# Nanobody design against a tilapia NLRP14-like protein

The target was NACHT, LRR and PYD domains-containing protein 14-like from Oreochromis aureus, possibly a single domain of it. The binder was a 122-residue nanobody, numbered sequentially rather than by an antibody scheme.

Target sequence: MRLLDVGYNKNLQDSGVKHLCGFLESPGCGLETLRLKDCGLSKISCDYLAAALKSNPSHLRDVDLWDNNLTYPDVKQLSDLQQSPDYRLETLGWG

Starting nanobody: QVQLQESGGGLVQAGGSLRLSCAASGSTISSYSMGWYRQAPGKEREFVATILRRGRTFYADSVKGRFTISRDNAKNTVYLQMNSLKPEDTAVYYCAVVLGFYKGRGAFAAYWGQGTQVTVSS

Structure prediction before any mutation:
């Protein structure tokens, strides 16, 4: 699986993202694109995603967090990973 | 702290070409995604082009096929080649570091340069 789009799931929230991160951390996860537009997320989800990418840095390229009312401080850890040569994360959107 | 200085703007006739340069100092740009933006009088600053750290590029629909963003990490410089210029391209062009970008959407940018004026006459 290279793409997961669960956008417009306002009931997903931070707890749903925590469960998703267990999948992202699994050996053999090949996910490249994760779309979480309008899912009721907060900074807590951004921190979960950052931790998951640090545990498994080699696949995720594109992350869409649009329409979750996030600001730059909320996503700063993820933005730092996007700029690190150790990670494949290329695009990260919020707003 | 990275500092950006744009150059290469000027007056050109419609259909002509210009190449803008964005020279960086104070930090290397090889670890950054970089972008070009523009602001016409009375309008908000708008996205023009982005080059990601790994070389992937994205363009606003209004400039696709006419503009090309590139980078030379050895010269710590980003370029915007602008071909087939139209009067609607008249604006101050800004270079910036791109802190967040998702295809087809806006970008979060910082460390803006002072800008270079491009004027396209008919």
């Amino acid at each position: 699986m290279r793409l997961l789009d669960v956008g417009y799931n306002k009931n997903l929230q931070d707890s749903g993202v925590k469960h998703l991160c267990g999948f992202l951390e699994s050996p053999g996860c090949g996910l490249e694109t994760l779309r979480l537009k309008d899912c009721g997320l907060s900074k807590i989800s951004c921190d979960y995603l950052a931790a998951a990418l640090k545990s498994n840095p080699s696949h995720l390229r594109d992350v869409d967090l649009w329409d979750n009312n996030l600001t730059y401080p909320d996503v700063k850890q993820l933005s730092d990973l996007q700029q690190s040569p150790d990670y494949r994360l290329e695009t990260l959107g919020w707003g | 702290q990275v500092q950006l200085q744009e150059s290469g703007g000027g007056l050109v006739q419609a259909g002509g070409s210009l190449r803008l340069s964005c020279a960086a100092s104070g930090s290397t740009i090889s670890s950054y995604s970089m972008g070009w933006y523009r602001q016409a009088p009375g309008k908000e600053r708008e996205f023009v082009a982005t080059i990601l750290r790994r070389g992937r590029t994205f363009y606003a629909d209004s400039v696709k096929g006419r503009f090309t963003i590139s980078r030379d990490n050895a010269k710590n410089t980003v370029y915007l080649q602008m071909n087939s210029l139209k009067p609607e391209d008249t604006a101050v062009y800004y270079c910036a570091v791109v802190l967040g970008f998702y295809k087809g959407r806006g970008a979060f940018a910082a460390y803006w340069g002072q800008g270079t004026q491009v004027t396209v006459s008919s």

The site lay toward the target's C-terminus, spanning helical residues between Y72 and Q83, the S84–E90 loop, the T91–W94 strand and nearby loop residues such as W66 and D67. All structures and binding effects here were computed, and none was measured.

Each step mutated the parent, the best design so far. The starting nanobody had no reliably modelled binding mode.

## 1. R53Y

For R53Y, predicted affinity was lower than the parent's. Neither design docked convincingly, so no contact explained the cost of trading this CDR2 arginine for an aromatic ring.

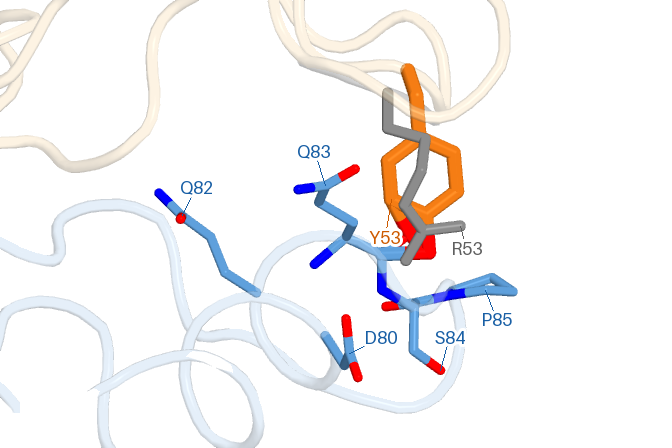
R53Y near target Q82–P85, with the parent laid onto the new pose; old side chains are gray, new ones orange and target residues blue. In every panel, a dashed line is a polar contact in that particular model; a bond that most other predictions lack is treated as absent in the text.

## 2. R53I and R54G

Together, R53I and R54G tended to worsen modelled binding. They removed neighboring positive charges from CDR2, but placement remained uncertain and neither could be blamed individually.

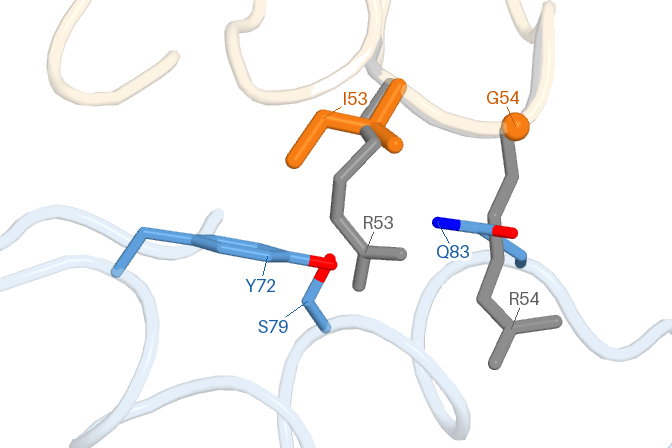
R53I and R54G near target Y72, S79 and Q83, with the parent laid onto the new pose.

## 3. R54K and G100D

With R54K and G100D, engagement was predicted to be impaired. Lysine kept the CDR2 charge, while aspartate replaced a flexible CDR3 glycine. There was still no dependable interface to interpret, and the starting design remained the parent.

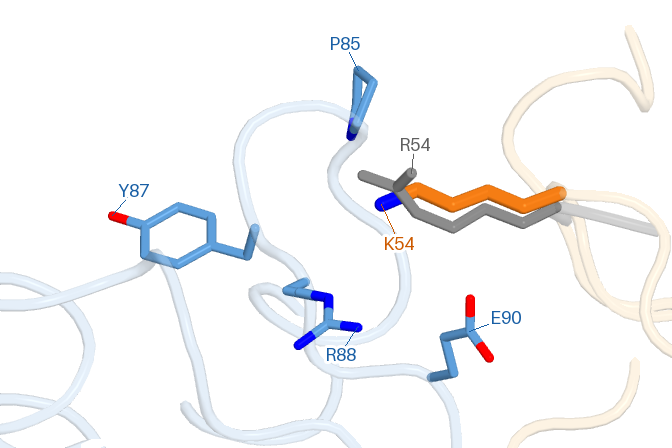
R54K with target P85, Y87, R88 and E90.

## 4. S33N

The S33N variant was expected to bind far more strongly than the parent. A well-defined complex appeared, with N33 in CDR1 hydrogen-bonded to the backbone of target E90. Asparagine's amide reaches farther than serine's hydroxyl, which plausibly helped anchor the binder. S33N was carried forward.

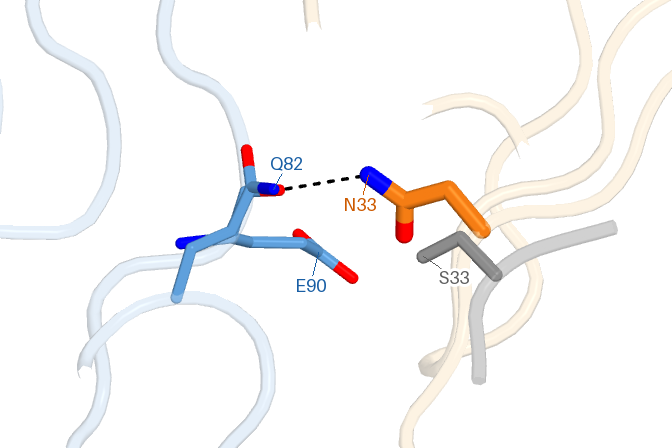
S33N with target Q82 and E90.

## 5. R56Q and L99I

Applying R56Q and L99I yielded a looser predicted binder. R56 in CDR2 had formed salt bridges with target D62 and E90, despite lying near the positive R61; glutamine held no lasting contact. In CDR3, I99 kept leucine's packing against target Y72 and added W94, but lost the backbone hydrogen bond to Q82. Either loss could have contributed, and both mutations were dropped.

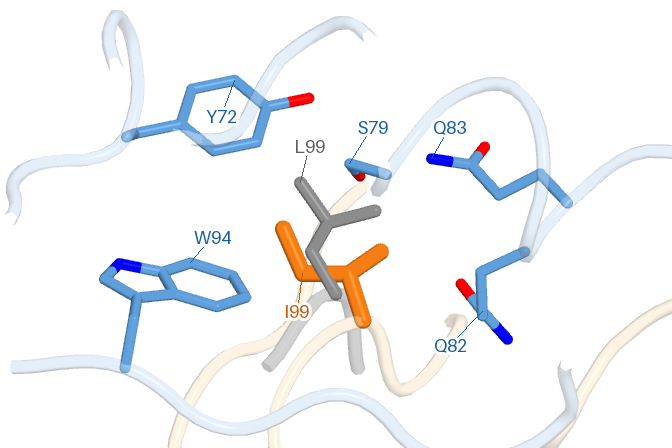
L99I with target Y72, S79, Q82, Q83 and W94.

## 6. R54N and L99A

For R54N with L99A, computed affinity was far lower, and the model no longer placed the binder reliably. R54 had packed and hydrogen-bonded at target R88 and E90, while L99 had rested against Y72. Alanine probably left that aromatic surface poorly covered, though the two mutations were not separated.

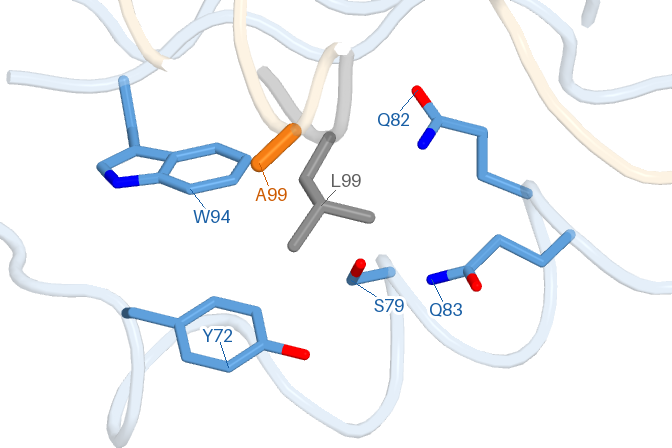
L99A near target Y72, Q82 and W94, with the variant laid onto the parent's pose.

## 7. R54G and R105K

The pair R54G and R105K tended to weaken predicted binding. G54 retained only the backbone hydrogen bond to target E90. R105 in CDR3 had lain against target W66, near the like-charged K37, whereas lysine made no persistent contact. Arginine's flat guanidinium group may have suited the tryptophan better, but this step alone could not apportion the loss.

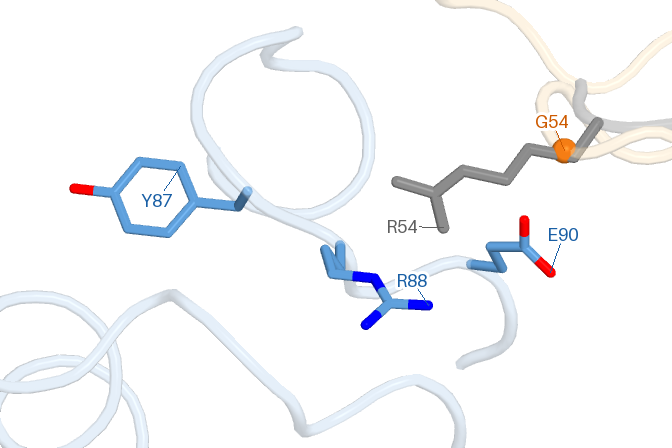
R54G with target Y87, R88 and E90.

## 8. L52Y

With L52Y, modelled engagement was impaired. Tyrosine touched target E90 and T91, just as this CDR2 leucine had. Elsewhere, binder R54 gained a salt bridge to E90 and F101 met T91, while Y102 left target D62–D64. The larger ring may have shifted the binder, but the contacts gave no clear explanation.

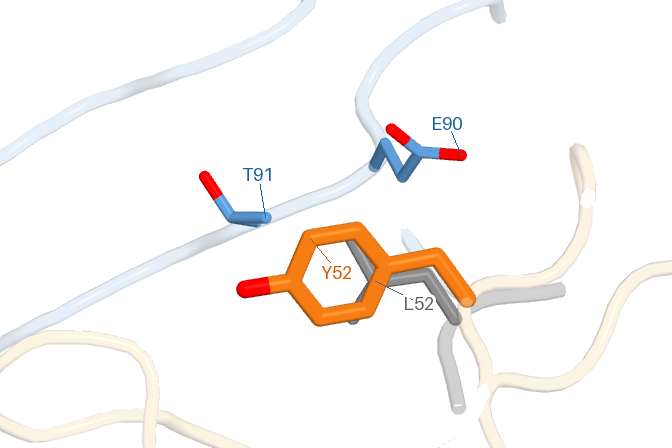
L52Y with target E90 and T91.

## 9. S31H and R54H

The S31H and R54H variant was expected to bind more weakly than the parent. In CDR1, H31 packed against target P85 but gave up serine's hydrogen bond to the Q83 backbone. H54 still contacted target E90 but no longer R88. The lost hydrogen bonds may have outweighed the new packing, and the S33N design remained the parent.

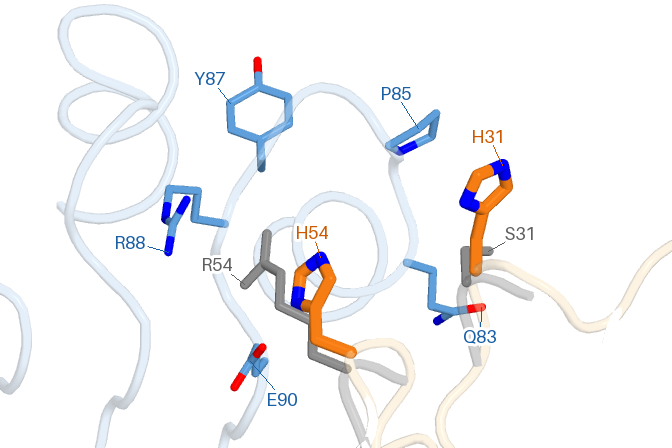
S31H and R54H with target Q83, P85, R88 and E90.

## 10. T28S

T28S yielded a binder predicted to be about equivalent to the parent. Neither residue at this CDR1 position engaged the target consistently, so the missing methyl group apparently mattered little. The mutation was not kept.

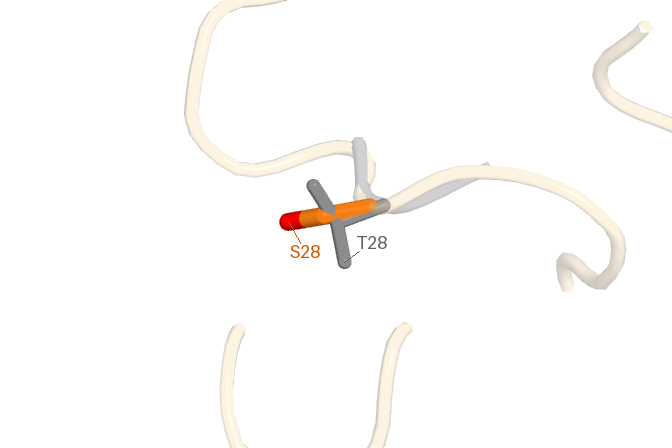
T28S, with no target residue close enough to be drawn.

## 11. R54G

For R54G alone, predicted affinity was similar, and the parent stayed. Glycine lost the side-chain contacts with target R88 and E90 but kept the backbone hydrogen bond to E90. Repulsion from R88 may have offset whatever arginine contributed. This pointed to R105K, alone or in combination, as the likelier cause of the loss in step 7.

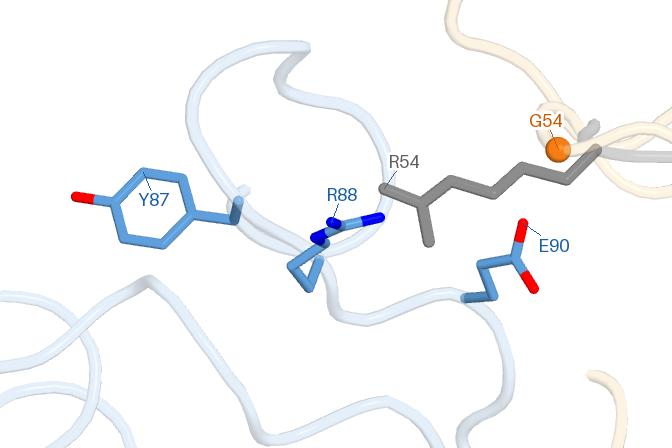
R54G with target Y87, R88 and E90.

## 12. F101W

F101W improved modelled binding greatly. F101 in CDR3 had paired its backbone with target L92. Tryptophan kept that bond, extended the pairing to W94 and packed against T91. Binder S31 also gained contact with target P85, R53 with E90 and L99 with S79, while Y102 left D62–D64. The broader indole probably seated CDR3 more closely along the target strand. F101W joined S33N in the parent.

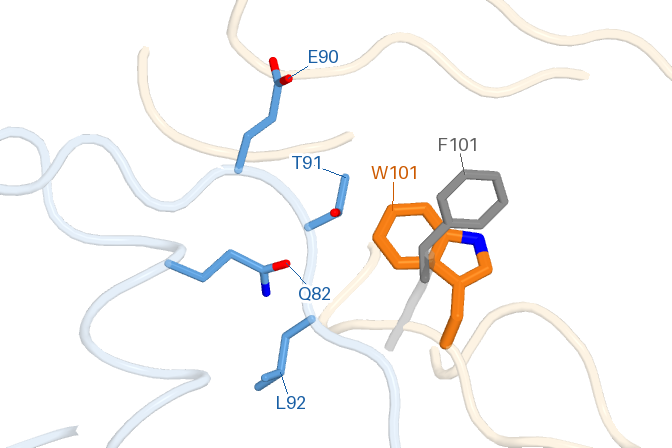
F101W with target Q82, E90, T91 and L92.

## 13. G100P

With G100P, engagement was predicted to be severely impaired, and no reliable complex remained. G100 had only grazed target Q82, L92 and W94, but it sat between binder L99 and W101, both of which bonded through their backbones. Proline adds bulk and restricts the backbone, so it probably disrupted that arrangement.

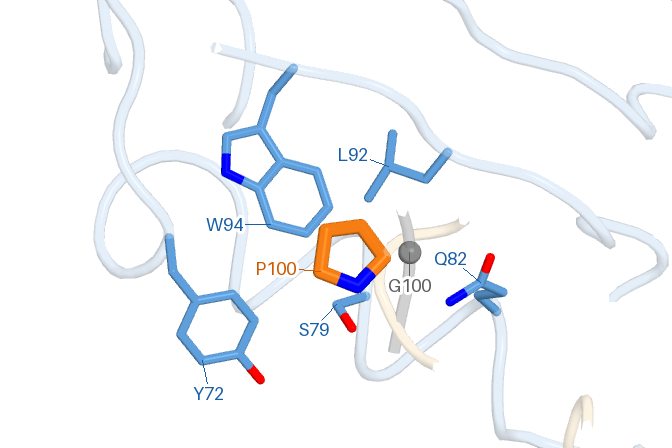
G100P near target Q82, L92 and W94, with the variant laid onto the parent's pose.

## 14. R54G

On the new parent, R54G was expected to bind on par with it. R54 had by then added a salt bridge to target E90, but lay near both R61 and R88. Glycine merely brushed E90, and binder L52 and R53 lost contacts with target E90 and L89 respectively. Relief of repulsion may again have balanced the losses, and R54 was retained.

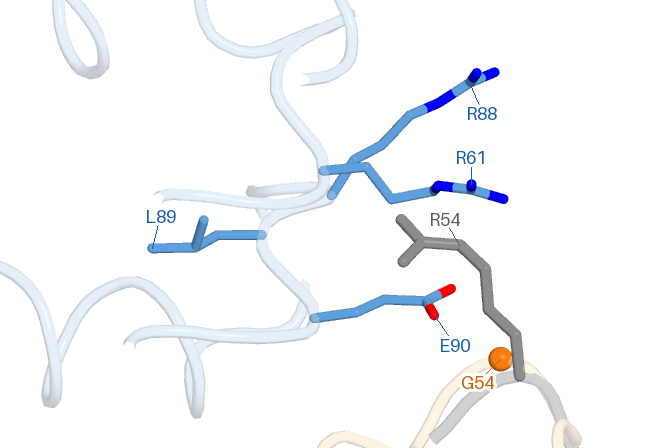
R54G with target R61, R88, L89 and E90.

## 15. Y102D and A109G

Applying Y102D and A109G in CDR3 yielded a tighter predicted binder. Y102 had packed against target W94 and G95, and aspartate kept only W94. Position 109 made no steady contact before or after, while binder N33 gained a hydrogen bond to target Q82. The loop may have settled differently, but the contacts did not show which mutation helped. Both were carried forward.

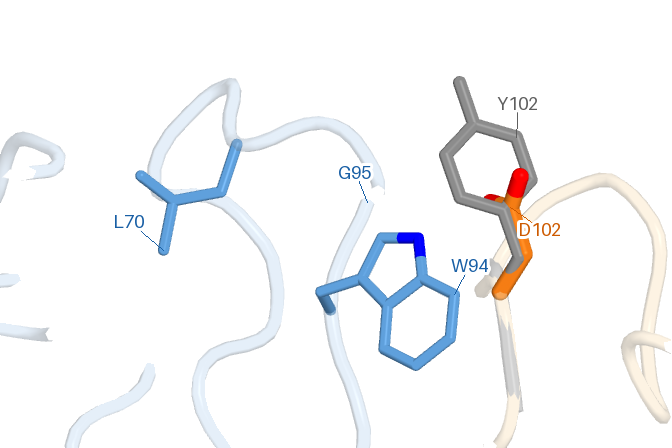
Y102D with target L70, W94 and G95.

## 16. L52Q

For L52Q, computed affinity was lower. Glutamine kept leucine's packing against target E90 and added a hydrogen bond to T91. However, binder W101 lost its packing on T91, and N33 its bond to Q82. Taken with L52Y, this suggested that a compact, nonpolar side chain best accommodated the neighboring contacts. Leucine stayed.

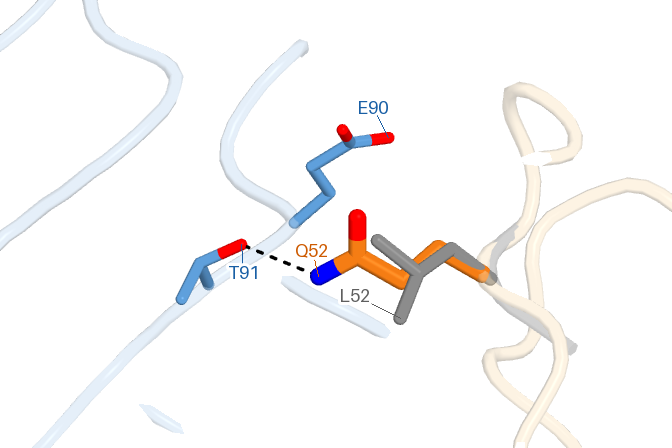
L52Q with target E90 and T91.

## 17. S31D and G100F

Together, S31D and G100F worsened predicted binding sharply and left the binder without a dependable position. S31 had hydrogen-bonded to the backbone of target Q83 and touched P85, and aspartate would be a poor donor there. Phenylalanine probably crowded the space that G100 occupied beside target Q82, L92 and W94. Neither effect was isolated.

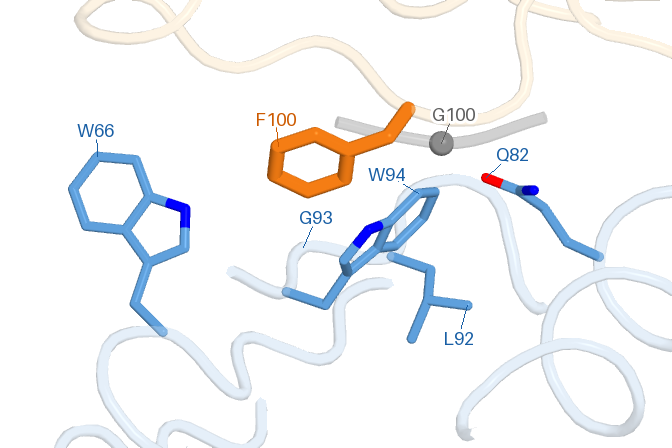
G100F near target Q82, L92, G93 and W94, with the variant laid onto the parent's pose.

## The final design and what the target favored

The best design came from step 15 and carried S33N, F101W, Y102D and A109G. It was predicted to bind far better than the start, with a confidently modelled interface.

Final sequence: QVQLQESGGGLVQAGGSLRLSCAASGSTISSYNMGWYRQAPGKEREFVATILRRGRTFYADSVKGRFTISRDNAKNTVYLQMNSLKPEDTAVYYCAVVLGWDKGRGAFGAYWGQGTQVTVSS

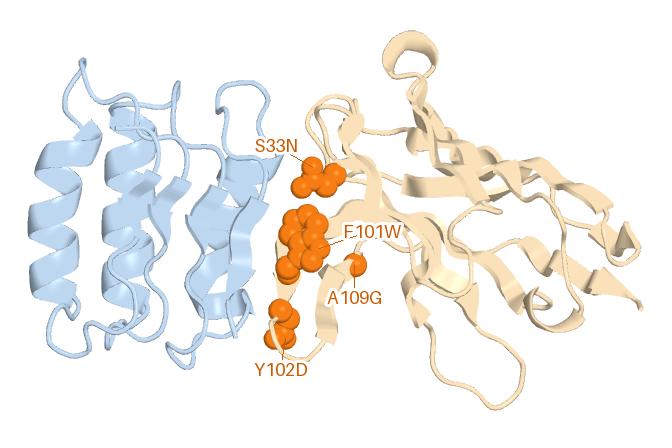
The final complex, with the target pale blue, the binder pale orange and side chains that differ from the start as orange spheres.

The predictions favored a binder that combined backbone hydrogen bonds with hydrophobic packing. The clearest gains came from an amide at binder position 33, reaching target Q82 and the E90 backbone, and a large aromatic at 101, covering T91 while its backbone paired with L92 and W94.

Around these, binder S31 and R53 bonded to backbone groups along target Q82–L89, and L52 rested against E90. Binder L99 and F108 covered target Y72, and K103 formed a salt bridge with D67 while pairing its backbone with W94. F108 and K103 were never varied, so their importance was inferred from contacts alone. D102 and G109 were supported only as a pair.

The predictions favored keeping glycine at binder position 100, leucine at 52 and 99, serine at 31 and arginine at 53, 56 and 105, although much of that evidence came from paired mutations. The changes to avoid most clearly were proline at 100 and a bulky or polar replacement at 52. Position 28 tolerated serine and position 54 tolerated glycine, the latter showing that a side chain with many contacts could add little to predicted affinity.